Q: The target is bacterial adenosyl-chloride synthase, with this sequence: MLISLTTDFGEQDGYVGVMKGVMAGIAPGATFVDLTHVLPPQDIRSAAYVLWTALPYFPPESVHLVVVDPGVGTSRRPIAARTACGTLVGPDNGVFSYLWTIAPPTAIVELANPRYRRTDVCATFHGRDIFSPAAAYLARGVPLEEFGPPVTDPVTLSLPALEVEGDALRGEVLYVDHFGNVITSIGRLLWEGEQLHLRPAFGSAPAVTLSAARCAVFAAGRALGAIRRTYGEVAPGEALALVGSEGLLELAVSHGHGGKALGLEIGAPVLVQMYQRVNG

The starting minibinder is: GSKEEFEKFYEFIKRLLEEEKDEDGLKSAKKEVEKKMEELYAKVNDSLSNEETVNFMVELFKALSKVLNQ

Structure prediction before any mutation:
């Protein structure tokens, strides 16, 4: 039984280690998989993106422990949710919203039962005292319904923006990775020959087909050119657009940090303008 | 600034037009794109927002697209 961990705690201060110690005491046969602990502090949107990319690769019996919890100690609910990608454990703050677009919850409960909490819950460390015990008991096979009452009104984030307006695709920056690649909501873009087929990852925009070579990408007041297949199609230090491993349009700087060089932050607008070229 | 970024895109468009061989009557269409480039360049300044700058670039891209698509 796998328990994945996704937090913004970092690894310096022992918080993750304490959570694993608590879980090991309850479910000694569990295998812990650290997804990430270095998310930007309190960044629910970045966490939601990471979960959306990663959790489909796990066995369906997995438990996913998520602690990105700027609302700890407030009225926000601690929850667990059953999905096709495994059982989720974390704060009711929208962090699961992106994953739910591909793996809708079949049941959600509030983690209200004190039997499955630590004694004397600390108001500022629900990760240790509420979420970790719940994850471990779920991994032991405790039925979801024993943890508390059903939740029918979970908090959701607005989905990443993607709009089709005539011959333009309008999206936004979703995430900036460690290498500085700027990942956008424009996708999924599926290669077929020299064409890209838009199958929206989020929202209800219509499907679109475009020529990768016969378009222009714009962001941060700059033109980034057509959509390339690889970084090698531009000189070092040059900005480019390409399709990343998740099928999302990415903006990058060859041999550089695209987020810093382009001045792009999460939520910044991105535009793809389409056209056709006469063969010469 | 905004003017610098538009100027980079302007030079890119200019280079693309120069690389297109003038076959089968494209010379007249290229001159129309060049006229549009000059009109837009005259309007660009460093007070433009990122959105306004992109809008000017999109106008220029659309003009180029007509030449390339007939």
């Amino acid at each position: 039984m796998l328990i994945s961990l996704t937090t913004d705690f970092g690894e310096q201060d022992g918080y993750v280690g304490v959570m694993k110690g608590v879980m090991a005491g309850i479910a000694p046969g569990a295998t812990f998989v650290d997804l990430t602990h270095v998310l930007p502090p309190q960044d629910i949107r970045s966490a939601a993106y990471v979960l959306w990319t990663a959790l489909p690769y796990f066995p369906p019996e997995s438990v996913h422990l998520v602690v990105v919890d700027p609302g700890v100690g407030t009225s926000r609910r601690p929850i667990a949710a059953r999905t096709a990608c495994g059982t989720l454990v974390g704060p009711d703050n929208g962090v699961f919203s992106y994953l739910w677009t591909i793996a809708p919850p079949t049941a959600i409960v509030e983690l209200a039962n004190p039997r499955y909490r630590r004694t004397d819950v600390c108001a500022t460390f629900h990760g240790r005292d509420i979420f970790s015990p719940a994850a471990a008991y779920l991994a032991r096979g405790v039925p979801l319904e024993e943890f508390g009452p059903p939740v029918t009104d979970p908090v959701t984030l607005s989905l990443p923006a993607l709009e089709v307006e005539g011959d333009a695709l309008r999206g936004e920056v979703l995430y900036v990775d460690h290498f500085g690649n700027v990942i956008t909501s424009i996708g999924r873009l599926l290669w077929e020959g020299e064409q890209l087929h838009l199958r929206p990852a989020f929202g209800s925009a219509p499907a679109v087909t475009l020529s990768a070579a016969r378009c222009a990408v714009f962001a941060a007041g700059r033109a980034l050119g057509a959509i390339r297949r690889t970084y090698g199609e531009v000189a070092p230090g040059e900005a480019l657009a390409l399709v990343g491993s998740e099928g999302l349009l990415e903006l990058a700087v060859s041999h550089g940090h695209g987020g810093k060089a382009l001045g792009l932050e999460i939520g910044a607008p991105v535009l793809v303008q389409m056209y056709q070229r006469v063969n010469g | 600034g905004s003017k610098e970024e538009f100027e980079k895109f302007y030079e890119f468009i200019k280079r693309l037009l120069e690389e297109e061989k003038d076959e089968d009557g494209l010379k007249s269409a290229k001159k129309e794109v060049e006229k549009k480039m000059e009109e837009l360049y005259a309007k660009v300044n460093d007070s433009l927002s990122n959105e306004e700058t992109v809008n000017f670039m999109v106008e220029l891209f659309k003009a180029l697209s007509k030449v390339l698509n007939q």

A: All structures and binding effects here are computed predictions, and however plausible, none has been measured.

Q: In the binder, E5 forms a salt bridge with target R222, E20 forms another with R277, and F61 rests against C215, A216, Q273, M274 and Y275. Could E5L/E20M/F61R boost affinity?

A: No, it likely reduces binding sharply. The mutant has no reliable predicted placement on the target. It removes both acidic partners and puts a positive charge on a largely nonpolar patch, but the blame cannot be assigned to any one swap.

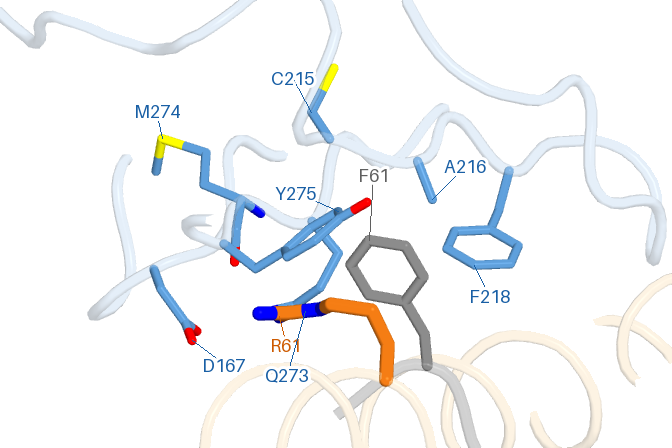
F61R is overlaid on the earlier pose near target A216, Q273 and Y275, with the old side chain gray, the new one orange and target residues blue. In every panel, a dashed line is a polar contact in that particular model; the text goes by what most predictions agree on, which may be fewer bonds.

Q: Can I order E5D alone without worrying about losing binding? Binder E5 lies along target R222 and pairs with its charge.

A: No, binding likely drops. D5 only grazes target G221 and R222, and the salt bridge is gone. Aspartate keeps the charge but is one carbon shorter, so reach probably matters here.

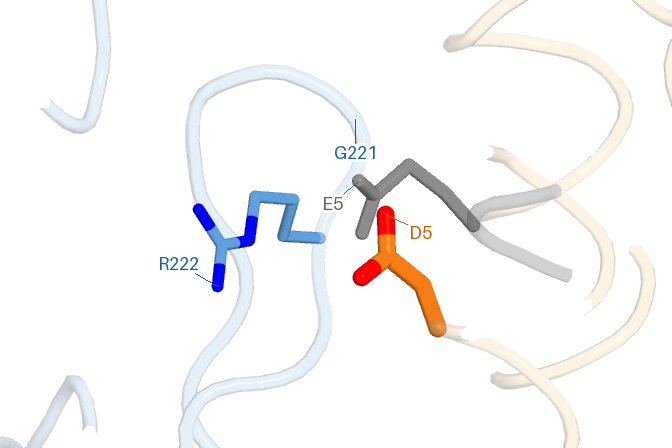
E5D is shown with target G221 and R222.

Q: Binder N50 sits against the target's A220 and G221 loop. Before I put N50M on the order sheet, does it hurt binding?

A: Yes, predicted binding suffers. M50 touches the same two residues, so the greasier side chain finds no new partner. Binder K8 also ends up near target R222, and repulsion between those positive charges may contribute.

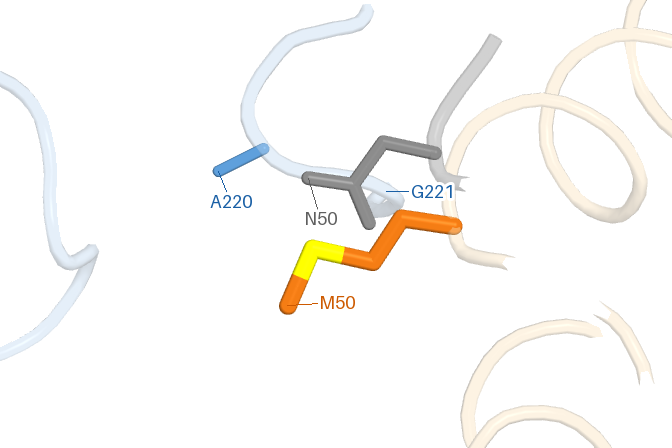
N50M is shown beside target A220 and G221.

Q: Binder M57, in the third helix, contacts target F218, R222 and A223. Could M57H weaken the interaction?

A: Yes, it likely weakens it greatly, and no dependable bound arrangement emerges. Flexible, nonpolar methionine can mould itself to this strand surface, which a rigid, polar ring probably cannot.

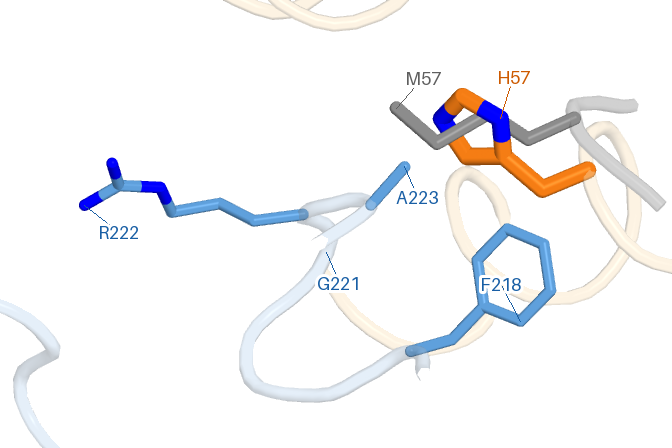
M57H is shown among target F218, R222 and A223.

Q: Binder V54 touches target F218 and G221. How would you characterise the impact of V54Y on the bound state?

A: The bound state is predicted to be destabilised, and the binder's position becomes uncertain. Tyrosine's large ring may not fit where the helix runs so close to the target.

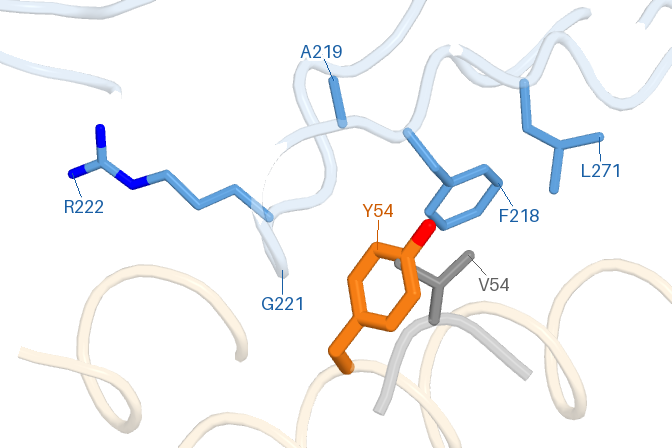
V54Y is shown near target F218, A219 and G221.

Q: One helical turn along, binder V58 meets target F218 and Q273. Could V58K boost affinity?

A: No, it likely reduces binding. The complex cannot be modelled with confidence. Lysine presumably pays a price for taking its charge out of water beside the F218 ring.

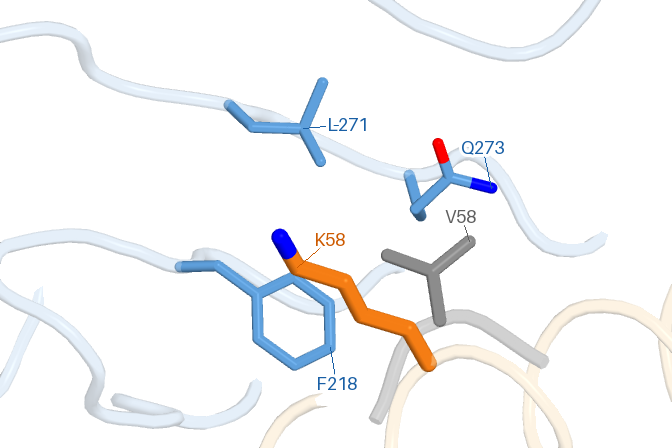
V58K is shown with target F218, L271 and Q273.

Q: Can I safely order E20D/F61H/S65R? Binder E20 pairs with target R277, F61 covers the patch around A216 and Y275, and S65 touches Y275.

A: No, binding likely drops steeply, with no trustworthy docked structure. A shorter acid, a more polar ring and an added positive charge near the target's arginines could each contribute, but their effects cannot be separated.

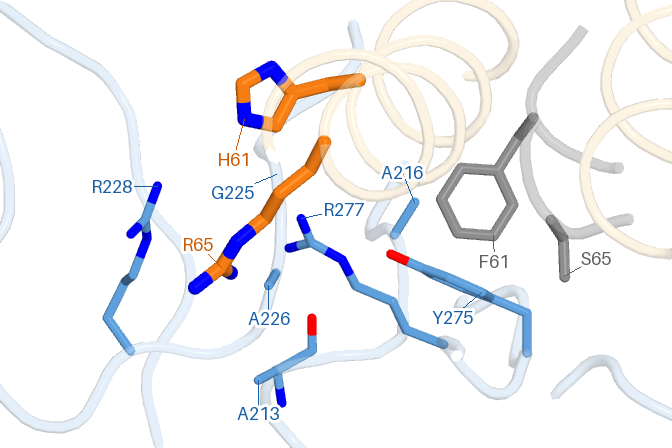
F61H and S65R are overlaid on the earlier pose near target A216, Y275 and R277.

Q: Before I put S65E on the order sheet, does replacing that serine against target Y275 hurt binding?

A: Yes, binding is expected to suffer. E65 still touches Y275 but gains no salt bridge. Binder N69 loses its packing against target Q276, while binder T53 picks up G221. An unpaired charge may be unwelcome here, though the contacts do not settle the cause.

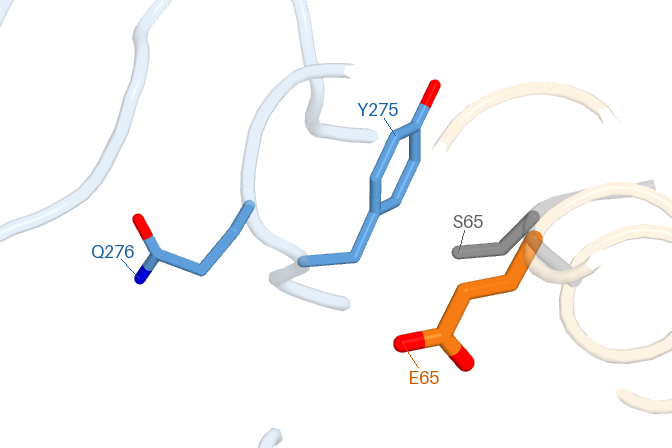
S65E is shown beside target Y275 and Q276.

Q: Could E20L weaken the interaction, given binder E20's salt bridge with target R277?

A: Unlikely; predicted binding stays similar. L20 makes no lasting contact with the target, so the bridge seems to be worth little in this design, perhaps because water competes for both charges. With no gain, the starting sequence remains the working design.

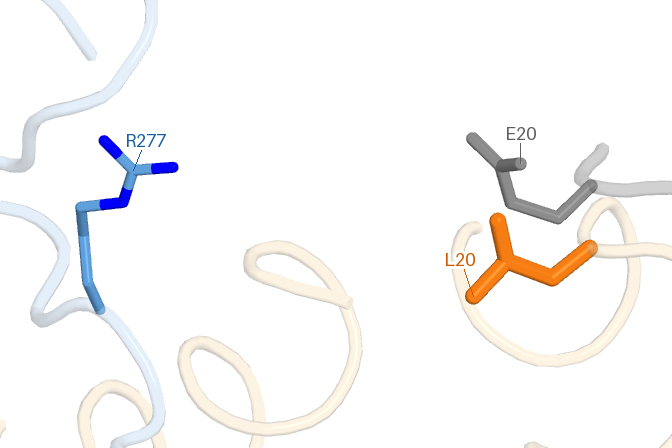
E20L is shown with target R277.

Q: How would you characterise the impact of F61M on the bound state? The binder's ring contacts target C215, A216, Q273, M274 and Y275.

A: The bound state is predicted to be stabilised. M61 keeps A216, Q273 and Y275, gives up C215 and M274, and reaches F218. A flexible side chain that stays nonpolar may settle more comfortably across these strands. This mutant becomes the working design.

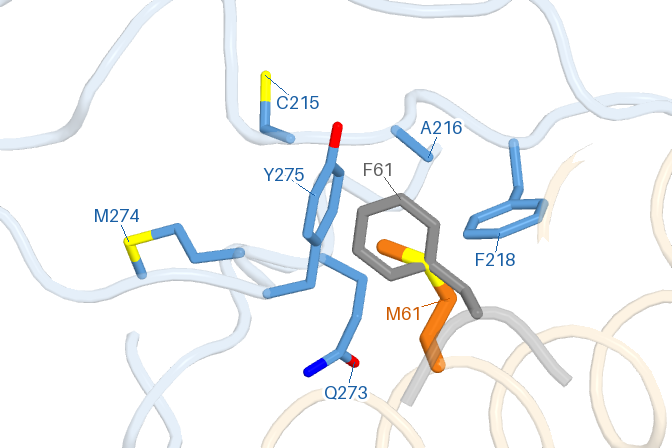
F61M is shown among target A216, F218, Q273 and Y275.

Q: Could V54I on top of that boost affinity? Binder V54 lies against target F218 and G221.

A: Yes, it likely boosts binding. I54 keeps both contacts and adds target A219. One extra carbon seems to fill a small gap where tyrosine was probably too bulky. The working design now carries V54I/F61M.

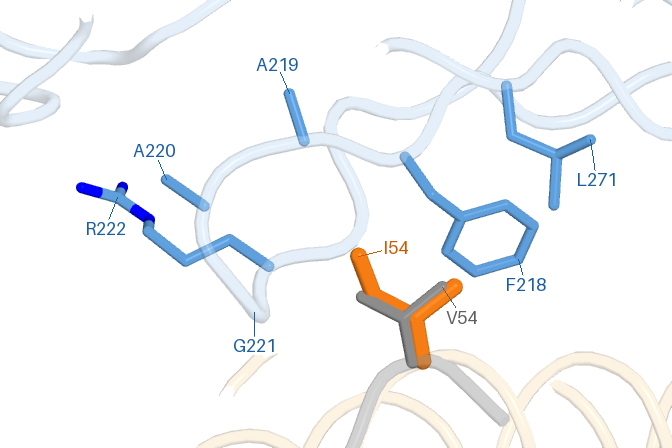
V54I is shown with target F218, A219 and G221.

Q: Can I order S2R/M61F/L64F without worrying about losing binding? Binder S2 has no regular partner, M61 touches target A216, F218, Q273 and Y275, and L64 only brushes Y275.

A: Yes, binding is expected to improve. F64 now rests against Y275, the restored F61 trades F218 for M274, and R2 just skims A220 and G221. Binder E20 gains a salt bridge to target R214 and a hydrogen bond to Y275, and binder F12 reaches G225, while binder S65 lets go of Y275. The binder appears to resettle around that tyrosine, though this mutant alone cannot show which swap is responsible. All three enter the working design.

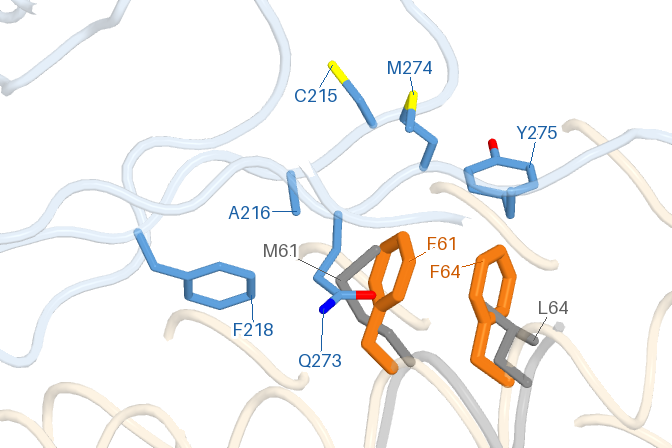
M61F and L64F are shown near target A216, Q273, M274 and Y275.

Q: Binder F64 leans on target Y275. Before I put the reversal F64L on the order sheet, does it hurt binding?

A: Yes, predicted binding suffers badly. L64 has no persistent target contact. Binder L16 and E20 also lose their packing against Y275, although S65 regains it. This isolates position 64 as important in the working design, probably because the larger ring both reaches Y275 and helps its neighbours close around it.

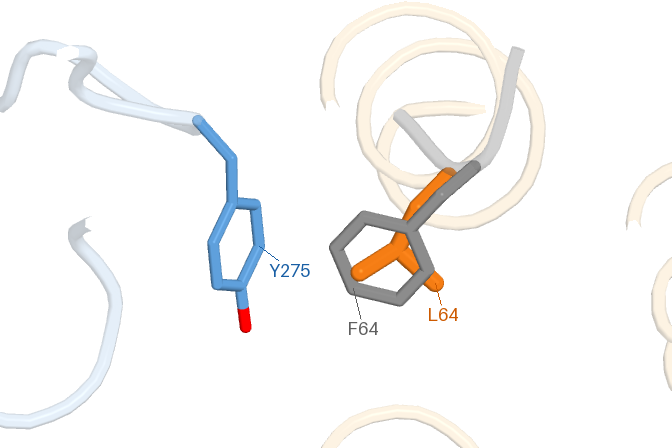
F64L is shown beside target Y275.

Q: Binder L16, in the first helix, also touches target Y275. Could L16Y weaken the interaction?

A: Yes, it likely weakens it a great deal. Y16 lies against target A213 and R214 instead, and binder E20 loses its hydrogen bond to Y275 and its packing against Y275 and R277. The ring seems too big for leucine's place and disturbs the cluster.

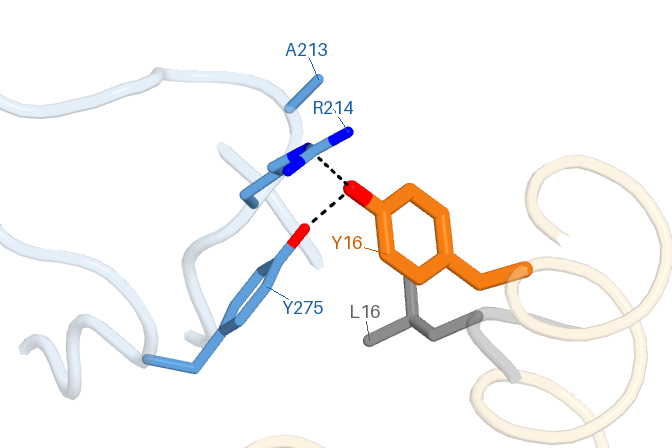
L16Y is shown with target A213, R214 and Y275.

Q: How would you characterise the impact of L16V, a smaller side chain at that same contact with target Y275?

A: The bound state is predicted to be strongly destabilised. V16 still touches Y275, but binder E20 again loses its hydrogen bond and packing there. Valine is shorter and less suited to a helix. With both a larger and a smaller residue faring poorly, leucine's particular shape appears to matter.

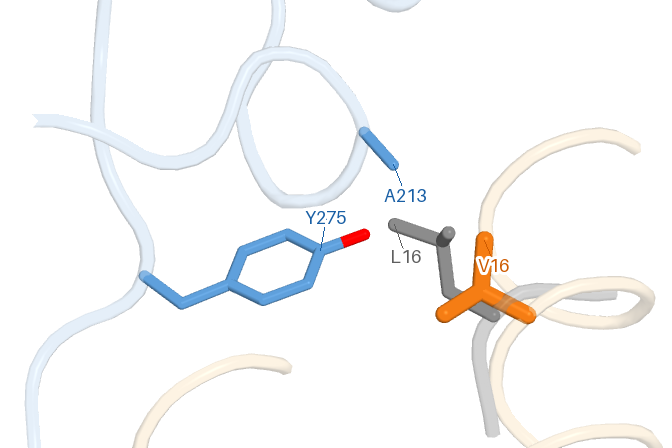
L16V is shown near target A213 and Y275.

Q: Could F64R boost affinity, with arginine replacing the binder's ring against target Y275?

A: No, it likely reduces binding severely, leaving no credible modelled complex. Arginine can stack on tyrosine, but here it probably disrupts a nonpolar cluster and brings positive charge towards target R214 and R277.

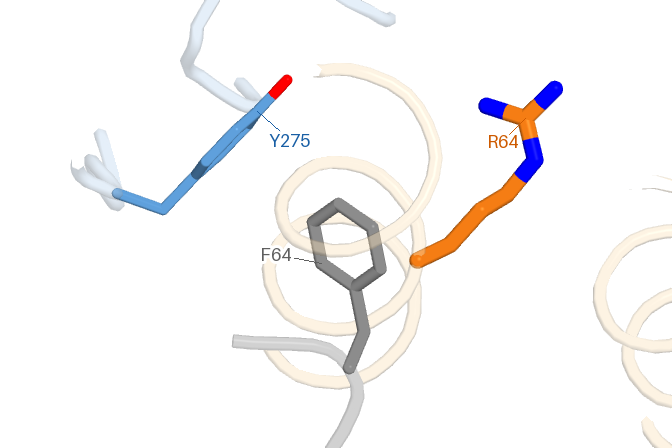
F64R is overlaid on the earlier pose beside target Y275.

Q: Which design is best overall?

A: The working design, which differs from the start by S2R/V54I/L64F. It is predicted to bind far better, with a confidently modelled interface. Its sequence is: GRKEEFEKFYEFIKRLLEEEKDEDGLKSAKKEVEKKMEELYAKVNDSLSNEETINFMVELFKAFSKVLNQ

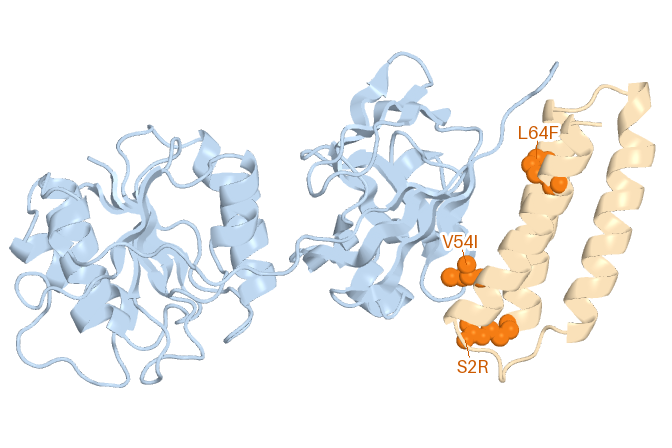
The final complex shows the target in pale blue and the binder in pale orange, with side chains that differ from the start as orange spheres.

Q: What does this target want from a binder?

A: The predictions favor well-fitted nonpolar side chains around two target aromatics, F218 and Y275. Around F218, the binder does best with isoleucine at 54, methionine at 57 and valine at 58, with F9 alongside. Around Y275, it does best with leucine at 16 and phenylalanine at 64. Binder position 61 lies between them and suits a large nonpolar residue: methionine beats phenylalanine in the starting context, but is untested alongside F64.

At the edges, the predictions favor glutamate at binder position 5, long enough to reach target R222. Binder E20 is dispensable at the start, but in the final model it links target R214, Y275 and R277. Binder R2 has no demonstrated benefit of its own.

The swaps to avoid, by these predictions, are positive charges at binder 58 or 64, histidine at 57, tyrosine at 16 or 54, and smaller side chains at 5, 16 or 64. Methionine at 50 and glutamate at 65 also fare worse than the small polar residues they replace.